# Tuning a nanobody against a Marinobacter sulfurtransferase

The surface this nanobody covers is a patchwork of short helices and loops, with aromatic and aliphatic side chains lying among several arginines. It belongs to a rhodanese-related sulfurtransferase from Marinobacter, and the sequence may represent just one domain of that protein.

Target sequence: MEQVITKKVQPEQVHERVAAGAVLVDVREHDYYSRFHLPEAINISVRAINLQAPDVLTDRDQEIICYCNGGTRGPRAAKALMELGYRNVAVLDGGLRRSMSMFEGQ

Starting nanobody: QVQLQESGGGLVQAGGSLRLSCAASGQITSNFAEGWFRQAPGKEREFVALIFLSDGSTYYADSVQGRFTISRDNAETTVYLQMNSLKPEDTAVYYCAATDLRKPTLRNFFPYWGQGTQVTVSS

Modelled complex:
Amino acid sequence: MEQVITKKVQPEQVHERVAAGAVLVDVREHDYYSRFHLPEAINISVRAINLQAPDVLTDRDQEIICYCNGGTRGPRAAKALMELGYRNVAVLDGGLRRSMSMFEGQ
Amino acid sequence: QVQLQESGGGLVQAGGSLRLSCAASGQITSNFAEGWFRQAPGKEREFVALIFLSDGSTYYADSVQGRFTISRDNAETTVYLQMNSLKPEDTAVYYCAATDLRKPTLRNFFPYWGQGTQVTVSS
């Protein structure tokens, strides 16, 4: 019953998590990522997780924070990473859209 | 370095239209993006629309796609939000924002904000 619980990271926490070594992964298609993306994020689209993640994300214990625009692709990517053996995977709650809406003091 | 001033808000009936303006001054370059955000009472500020100054391409929240159009006057440093088919749920304070895409931070992706303009959509 509790088999698929995706850990969520709030926008306010992201800066500290990345400073502590978490990797931000933008799981949107490359065209969206190349236009703009969260600072320090790398791009592995949801469809490419199984093929590309092992070569790019070599540490299975590293915190990985997946995000999309705000929809369902983040959780799908997180599930795929966990199935590949990544042990510390989270999703950015509200995705890129919610992070963009933050302003100083949050 | 960048100052933003919204105008054009007001009261409108459901189904109606409004056009918001955002006048920008200061050092805005082609590396900037400008956008609109909104905040309803008791809710978090949310993304509405974005325009990239480099090529004029645009990006919209799902809730406004097809109803709202962001645009920019090339002769002036003014960004517009054309809002059509307005609904009561569009009632909010609308904010203009800007960012230099070469210098964003995780804490403050949009460092420049206007003071907001109220849009009220009555049923």
């Amino acid at each position: 019953m509790e088999q698929v619980i995706t850990k969520k990271v709030q926008p306010e926490q992201v800066h500290e998590r990345v400073a502590a070594g978490a990797v931000l992964v933008d799981v949107r298609e490359h065209d969206y990522y190349s236009r703009f993306h969260l600072p320090e994020a790398i791009n592995i689209s949801v469809r490419a997780i199984n093929l590309q993640a092992p070569d790019v994300l070599t540490d299975r214990d590293q915190e990985i924070i997946c995000y999309c625009n705000g929809g369902t692709r983040g959780p799908r990517a997180a599930k795929a990473l966990m199935e590949l053996g990544y042990r510390n995977v989270a999703v950015l709650d509200g995705g890129l859209r919610r992070s963009m809406s933050m302003f100083e003091g949050q | 370095q960048v100052q933003l001033q919204e105008s054009g808000g007001g009261l409108v009936q459901a189904g109606g239209s409004l056009r918001l303006s955002c006048a920008a001054s200061g050092q805005i370059t082609s590396n900037f993006a400008e956008g609109w955000f909104r905040q309803a009472p008791g809710k978090e500020r949310e993304f509405v629309a974005l325009i990239f100054l480099s090529d004029g391409s645009t990006y919209y929240a799902d809730s406004v796609q097809g109803r709202f159009t962001i645009s920019r006057d090339n002769a002036e440093t003014t960004v517009y939000l054309q809002m059509n088919s307005l609904k009561p749920e569009d009632t909010a304070v609308y904010y203009c924002a800007a960012t230099d895409l070469r210098k964003p931070t995780l804490r403050n992706f949009f460092p420049y904000w206007g003071q907001g303009t109220q849009v009220t959509v009555s049923s």

Every structure and binding effect described here is predicted by computation, not measured. Residues are numbered sequentially along each chain, not by an antibody scheme.

The binder meets the target with its CDR2 and CDR3 loops and part of its framework. Each candidate mutates the parent, meaning the best binder design up to that point.

## Candidate 1: Phe109Asn

Does Phe109Asn, in CDR3, favour binding or disfavour it?

Prediction: It strongly disfavours binding, and the starting design remains the parent.

The binder's Phe109 lies against the target's Phe36, Pro39 and Met100. With asparagine there, no reliable complex emerges. A small polar amide is probably a poor substitute for a ring among these nonpolar groups.

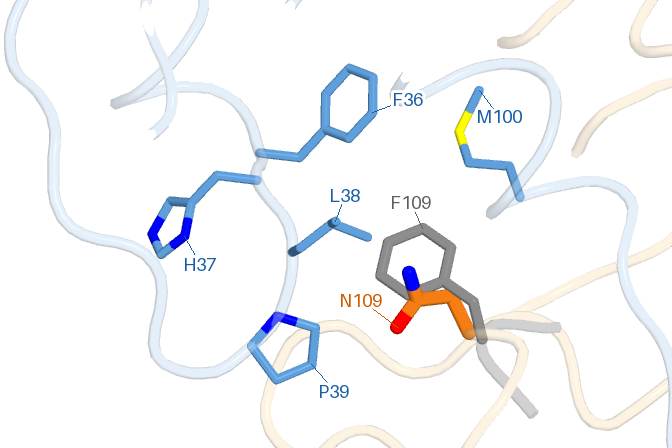
Phe109Asn laid onto the parent's pose near target Phe36, Pro39 and Met100, with the old side chain gray, the new one orange and target residues blue. Throughout, dashed lines are the polar contacts of just the one model drawn; the text follows the consensus of the predictions, so the two can differ.

## Candidate 2: Phe110Tyr

Does Phe110Tyr, also in CDR3, strengthen or weaken the complex?

Prediction: It weakens the complex greatly and is dropped.

The binder's Phe110 rests on the target's Met100. Tyrosine adds only a hydroxyl, yet the candidate cannot be placed with confidence. The site may lack room for that group, or a hydrogen-bond partner for it.

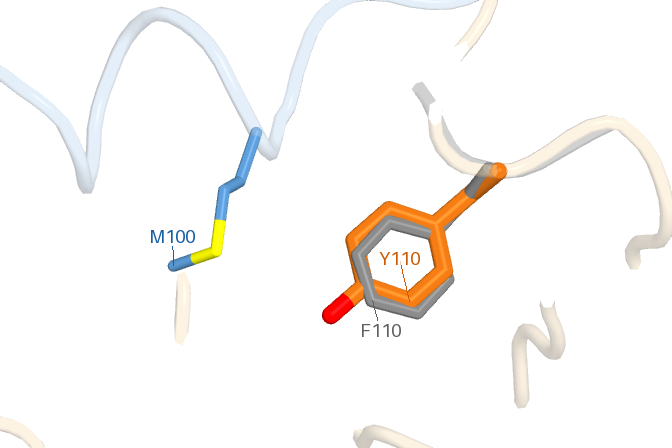
Phe110Tyr laid onto the parent's pose beside target Met100.

## Candidate 3: Arg102Pro

Is Arg102Pro, in CDR3, an upgrade over the parent for binding?

Prediction: No, it is a downgrade, and the parent stays.

The binder's Arg102 has no lasting contact with the target, so contacts do not explain why the pose becomes uncertain. Proline restricts the backbone and might distort the loop that presents the neighbouring side chains.

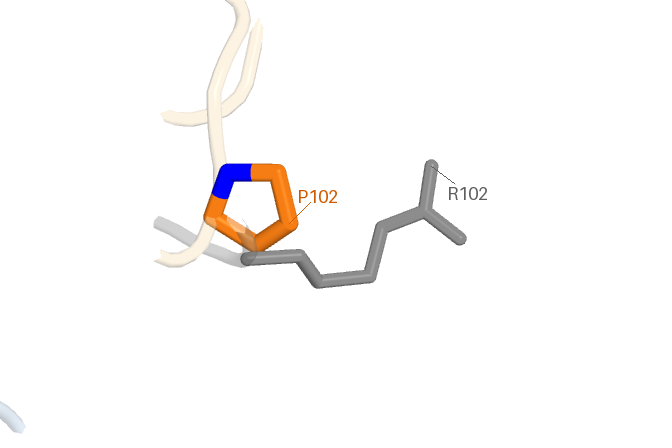
Arg102Pro, with no target residue close enough to be drawn.

## Candidate 4: Tyr59Gln

Gain, loss or no change from Tyr59Gln, in CDR2?

Prediction: A gain in binding, and this candidate becomes the parent.

The binder's Tyr59 leans on the target's Phe36 and hydrogen-bonds to its Asn69, whereas glutamine only grazes the target's Arg97. Elsewhere, binder Asn108 gains a hydrogen bond to the backbone of target Glu104. The local contacts hardly account for the improvement, though a slimmer polar side chain may sit more comfortably near the arginine.

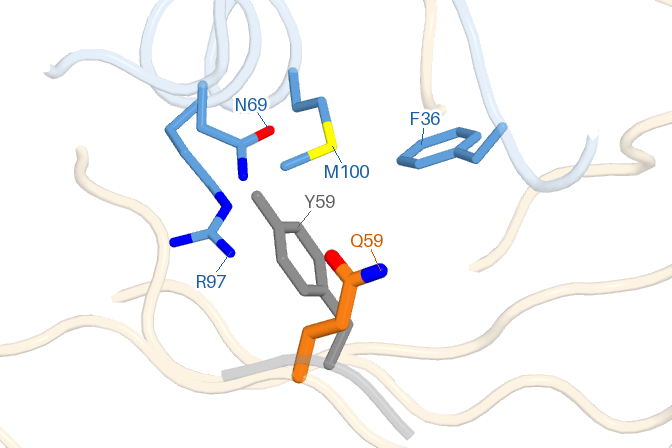
Tyr59Gln with target Phe36, Asn69, Arg97 and Met100.

## Candidate 5: Ser57Trp

In which direction does Ser57Trp, in CDR2, shift affinity for the target?

Prediction: Upward. Affinity likely rises, and Trp57 joins Gln59 in the parent.

The binder's Ser57 hydrogen-bonds to the target's Arg35. Tryptophan trades that bond for broad contact with the target's Tyr32, Arg35 and Phe36, while binder Leu101 loses touch with that same Phe36. An indole suits both aromatic neighbours and the flat face of an arginine, so the added coverage plausibly outweighs the losses.

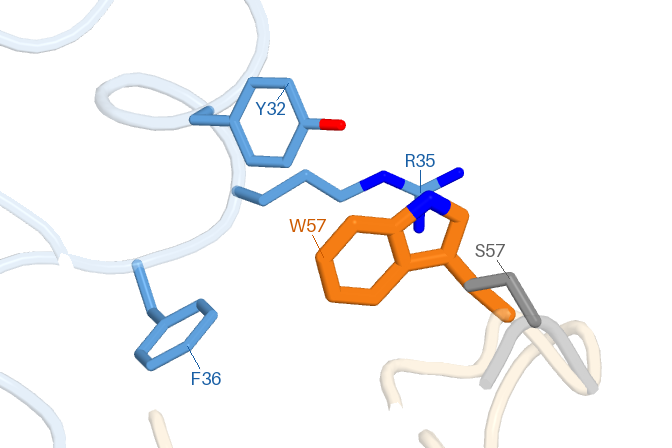
Ser57Trp with target Tyr32, Arg35 and Phe36.

## Candidate 6: Asn108Phe

Would one expect Asn108Phe, in CDR3, to bind less well than the parent?

Prediction: Yes, much weaker binding is expected, and the parent is unchanged.

The binder's Asn108 touches the target's Phe103 and hydrogen-bonds to the backbone of its Glu104. A phenylalanine side chain cannot make that bond, and no dependable pose is found. In this version of the loop, a new ring beside the binder's Phe109 and Phe110 may be hard to accommodate.

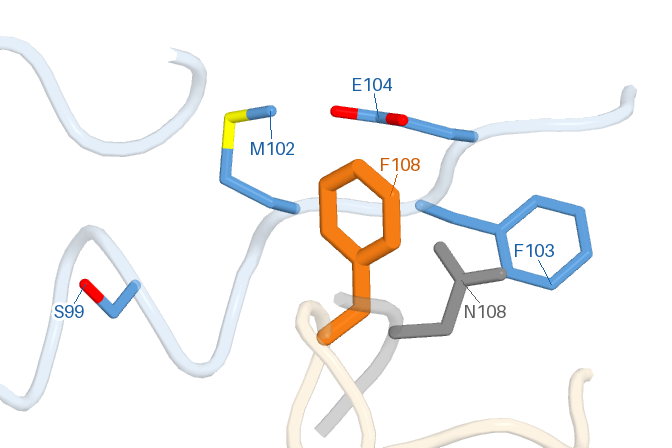
Asn108Phe laid onto the parent's pose near target Met102, Phe103 and Glu104.

## Candidate 7: Gln59Met

Does Gln59Met, in CDR2, favour binding or disfavour it?

Prediction: It disfavours binding, so glutamine stays.

In the current parent, binder Gln59 hydrogen-bonds to the target's Arg97. Methionine instead makes nonbonded contact with the target's Asn69, Arg97 and Met100. Other contacts appear too, including a salt bridge from binder Asp62 to target Arg97, but they do not rescue the candidate. A polar partner for the arginine seems more valuable at this position than extra packing.

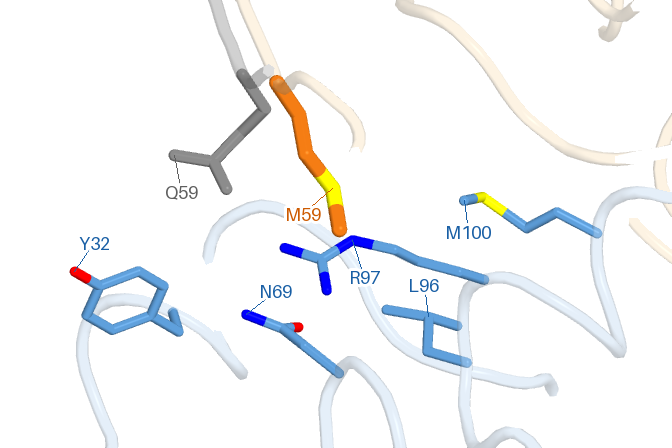
Gln59Met with target Asn69, Arg97 and Met100.

## Candidate 8: Phe110Met

Does Phe110Met, in CDR3, strengthen or weaken the complex?

Prediction: It weakens the complex and is set aside.

Methionine still reaches the target's Met100. However, binder Trp57 leaves target Phe36 and binder Asn108 loses its bond to target Glu104, despite new contacts from the binder's Gln59 and Leu101. Being nonpolar is apparently not enough here: the rigid phenyl ring may support the interface better than a flexible chain.

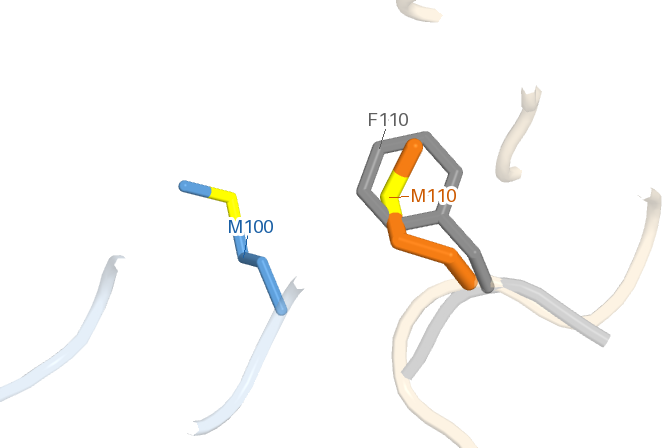
Phe110Met beside target Met100.

## Candidate 9: Asn108Phe and Phe109Leu

Is the CDR3 pair Asn108Phe and Phe109Leu an upgrade over the parent for binding?

Prediction: Yes, it is an upgrade, and both mutations are carried forward.

The binder's Phe108 gives up the asparagine's hydrogen bond and spreads across the target's Met102, Phe103 and Glu104. Binder Leu109 retains the old ring's contacts with target Phe36, Leu38 and Met100, and adds Ser99. Around the target's Phe36, the binder's Leu101 moves in as its Leu50 and Trp57 withdraw.

Asn108Phe alone fares very poorly on this same parent, so its effect depends on its neighbour. The smaller leucine may make room for the new ring, although Phe109Leu is not tested alone.

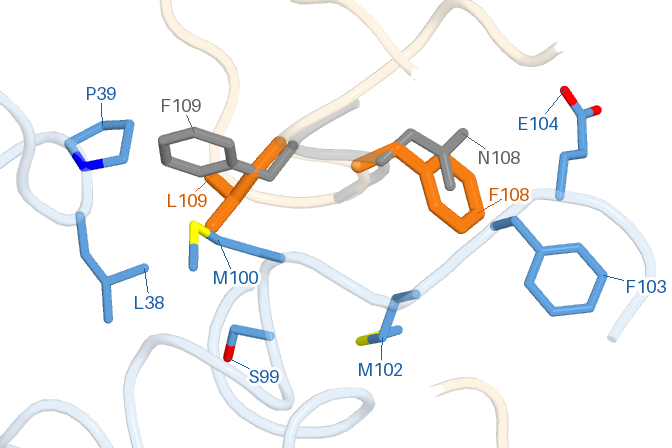
Asn108Phe and Phe109Leu with target Leu38, Ser99, Met100, Met102, Phe103 and Glu104.

## Candidate 10: Phe52Val and Gln59Glu

Gain, loss or no change from Phe52Val with Gln59Glu, both in CDR2?

Prediction: A gain in binding, and the pair enters the parent.

The binder's Val52 keeps contact with target Arg35 but no longer reaches target Phe36. Binder Glu59 stays against target Tyr32 and turns the hydrogen bond with target Arg97 into a salt bridge. The binder's Leu50 also picks up target Met100, and its Trp57 picks up target Asp31, while its Trp113 leaves target Ser101. Charge pairing is an appealing explanation, but the two mutations cannot be credited separately.

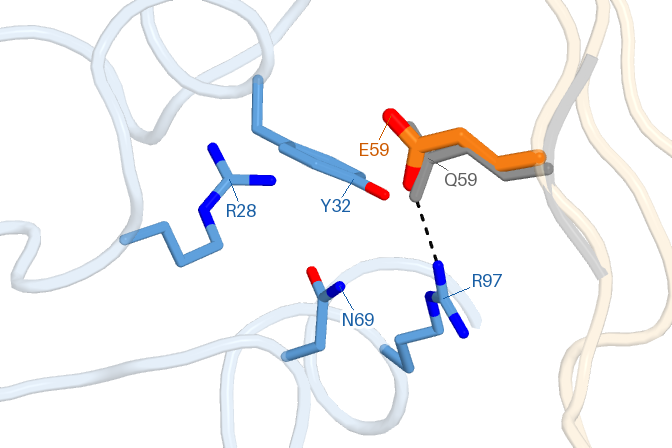
Gln59Glu with target Arg28, Tyr32, Asn69 and Arg97.

## Candidate 11: Trp57Ser and Phe108Asn

In which direction do Trp57Ser in CDR2 and Phe108Asn in CDR3 together shift affinity?

Prediction: Sharply downward. Affinity likely drops, and neither reversion is kept.

Where binder Trp57 covers the target's Asp31, Tyr32 and Arg35, serine reaches only Arg35. Binder Asn108 merely brushes the target's Met102 and Glu104, losing the ring's contact with Phe103. The salt bridge from binder Asp55 to target Arg35 also disappears. Lost coverage at both sites probably matters, in unknown shares.

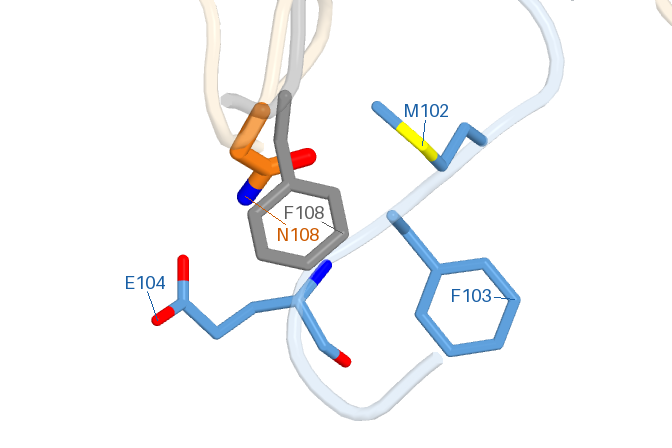
Phe108Asn with target Met102, Phe103 and Glu104.

## Candidate 12: Leu109Gly

Would one expect Leu109Gly, in CDR3, to bind less well than the parent?

Prediction: Yes, far weaker binding is expected, so leucine stays.

The binder's Leu109 nestles among the target's Phe36, Leu38, Pro39, Ser99 and Met100. Glycine makes only faint contacts, and the binder shifts: its Phe108 meets target Phe36, and its Arg107 abandons target His15 for a hydrogen bond with target Ser99. Removing the side chain probably empties a hydrophobic hollow and loosens the loop.

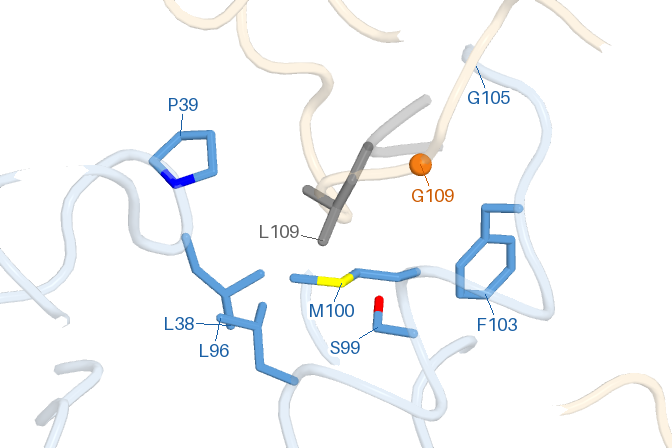
Leu109Gly with target Leu38, Pro39, Ser99 and Met100.

## Candidate 13: Phe110Trp

Does Phe110Trp, in CDR3, favour binding or disfavour it?

Prediction: It strongly disfavours binding and is not kept.

In this parent, binder Phe110 touches the target's Phe36 and Met100, but tryptophan retains only Phe36. Binder Glu59 also loses its salt bridge to target Arg97, and new bridges from the binder's Arg45 and Asp62 do not compensate. Taken with the tyrosine and methionine results, this suggests a site closely matched to a plain phenyl ring.

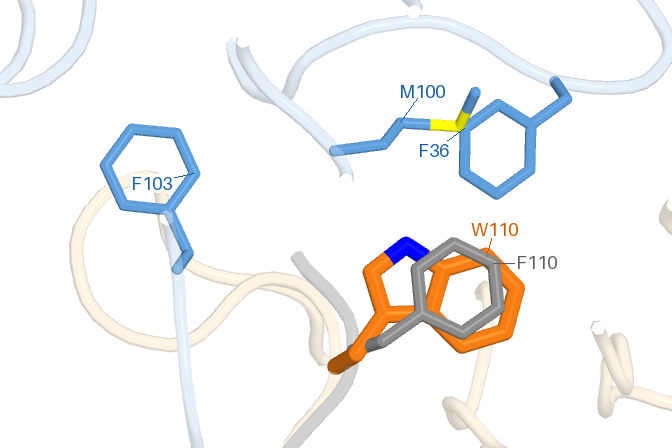
Phe110Trp with target Phe36, Met100 and Phe103.

## Candidate 14: Leu50Glu

Does Leu50Glu, in CDR2, strengthen or weaken the complex?

Prediction: It weakens the complex severely, and the parent stands.

The binder's Leu50 contacts the target's Phe36 and Met100. With glutamate, the modelled placement is no longer trustworthy. Burying a carboxylate against these nonpolar residues would strip away its water without offering a countercharge, which likely explains the loss.

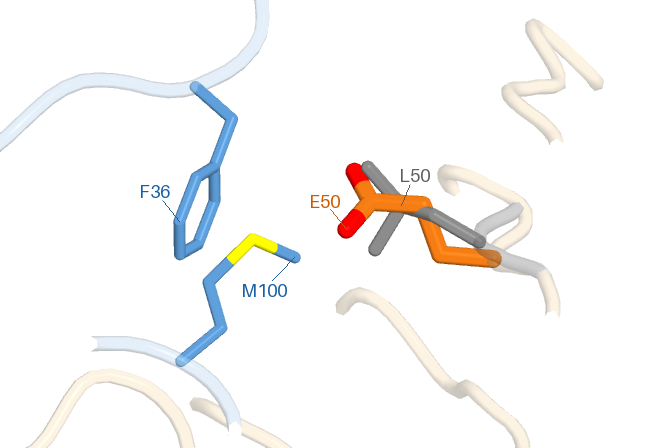
Leu50Glu laid onto the parent's pose near target Phe36 and Met100.

## Candidate 15: Leu106Asn

Is Leu106Asn, in CDR3, an upgrade over the parent for binding?

Prediction: No, it is a large downgrade, and leucine is retained.

The binder's Leu106 fits among the target's Val14, His15, Val18, Leu38 and Pro39. Asparagine keeps only His15, and the binder's Leu50, Val52 and Trp57 shed contacts too, although its Glu59 and Asp62 gain polar ones. The two side chains are similar in size, so polarity in a largely greasy pocket is the probable cause.

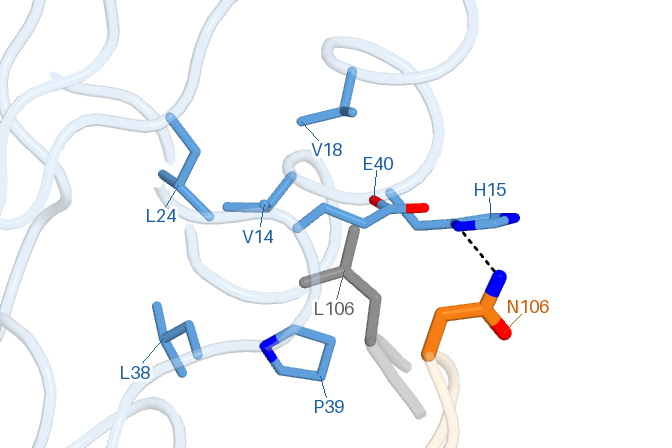
Leu106Asn with target Val14, His15, Val18, Leu38 and Pro39.

## Candidate 16: Trp57Asp

Gain, loss or no change from Trp57Asp, in CDR2?

Prediction: A large loss in binding, so tryptophan stays.

The binder's Trp57 spans the target's Asp31, Tyr32 and Arg35, while aspartate only skims Tyr32. No salt bridge to the target's Arg35 forms, and the nearby target Asp31 may repel the new charge. As the serine comparison also suggests, this position seems to reward a broad surface.

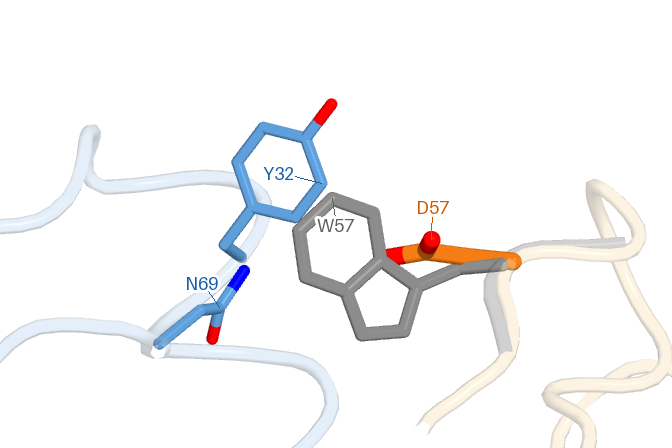
Trp57Asp near target Tyr32 and Asn69, with the old binder laid onto the new pose.

## Candidate 17: Glu59Arg and Leu109Thr

In which direction do Glu59Arg in CDR2 and Leu109Thr in CDR3 together shift affinity?

Prediction: Steeply downward. Affinity likely drops, and both mutations are discarded.

The candidate yields no convincing pose. Arginine replaces the binder's salt-bridge partner for target Arg97 with a like charge. Threonine is shorter and more polar than the leucine lying against the target's Phe36, Leu38 and Met100. Either could be harmful, and their effects cannot be separated.

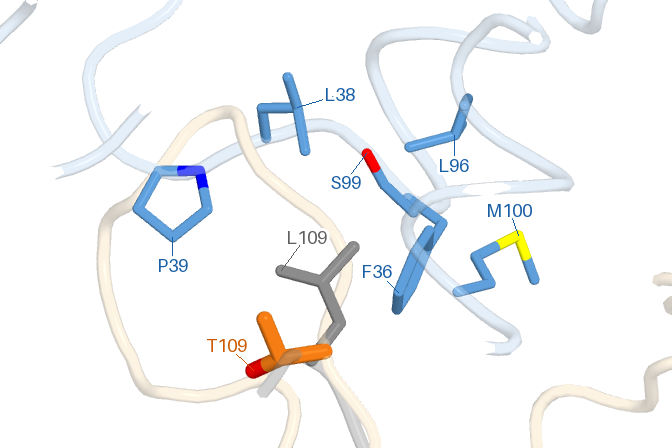
Leu109Thr laid onto the parent's pose near target Phe36, Leu38, Pro39 and Met100.

## What this target wants from a binder

The best design overall is candidate 10, which differs from the start by Phe52Val, Ser57Trp, Tyr59Glu, Asn108Phe and Phe109Leu. It is predicted to bind far better than the starting nanobody, and its interface is modelled with confidence.

Final nanobody: QVQLQESGGGLVQAGGSLRLSCAASGQITSNFAEGWFRQAPGKEREFVALIVLSDGWTEYADSVQGRFTISRDNAETTVYLQMNSLKPEDTAVYYCAATDLRKPTLRFLFPYWGQGTQVTVSS

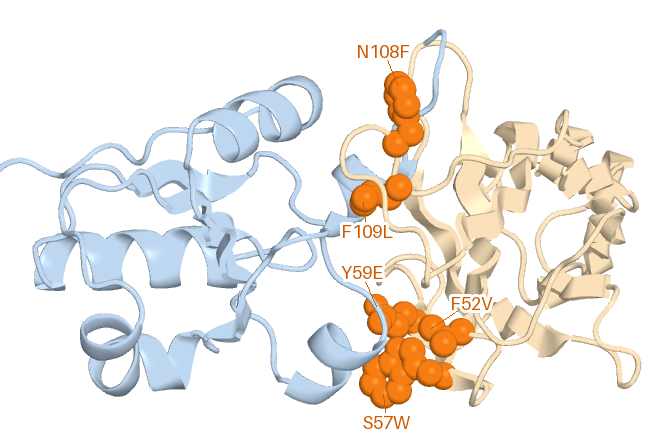
The whole final complex, with the target pale blue, the binder pale orange and the side chains that differ from the start as orange spheres.

The predictions favour a well-fitted hydrophobic centre. The binder's Leu50, Leu109 and Phe110 gather around the target's Phe36 and Met100, while binder Leu106 fills the pocket by target Val14, Val18 and Pro39. Binder Phe108 covers target Met102 and Phe103, but is favoured only in company with Leu109.

Around that centre, they favour a broad aromatic at binder position 57, over the target's Tyr32 and Arg35. At binder position 59 they favour a polar partner for target Arg97: glutamine, or glutamate as tested together with Val52. The final model also retains salt bridges from binder Asp55 to target Arg35 and from binder Glu44 to target Arg98, along with framework contacts from the binder's Phe37, Phe47 and Trp113, though none of these positions is varied.

The predictions argue against polar or charged side chains at binder positions 50, 106 and 109, glycine at 109, small side chains at 57 and proline at 102. At binder position 110, they favour keeping phenylalanine over even its close chemical relatives.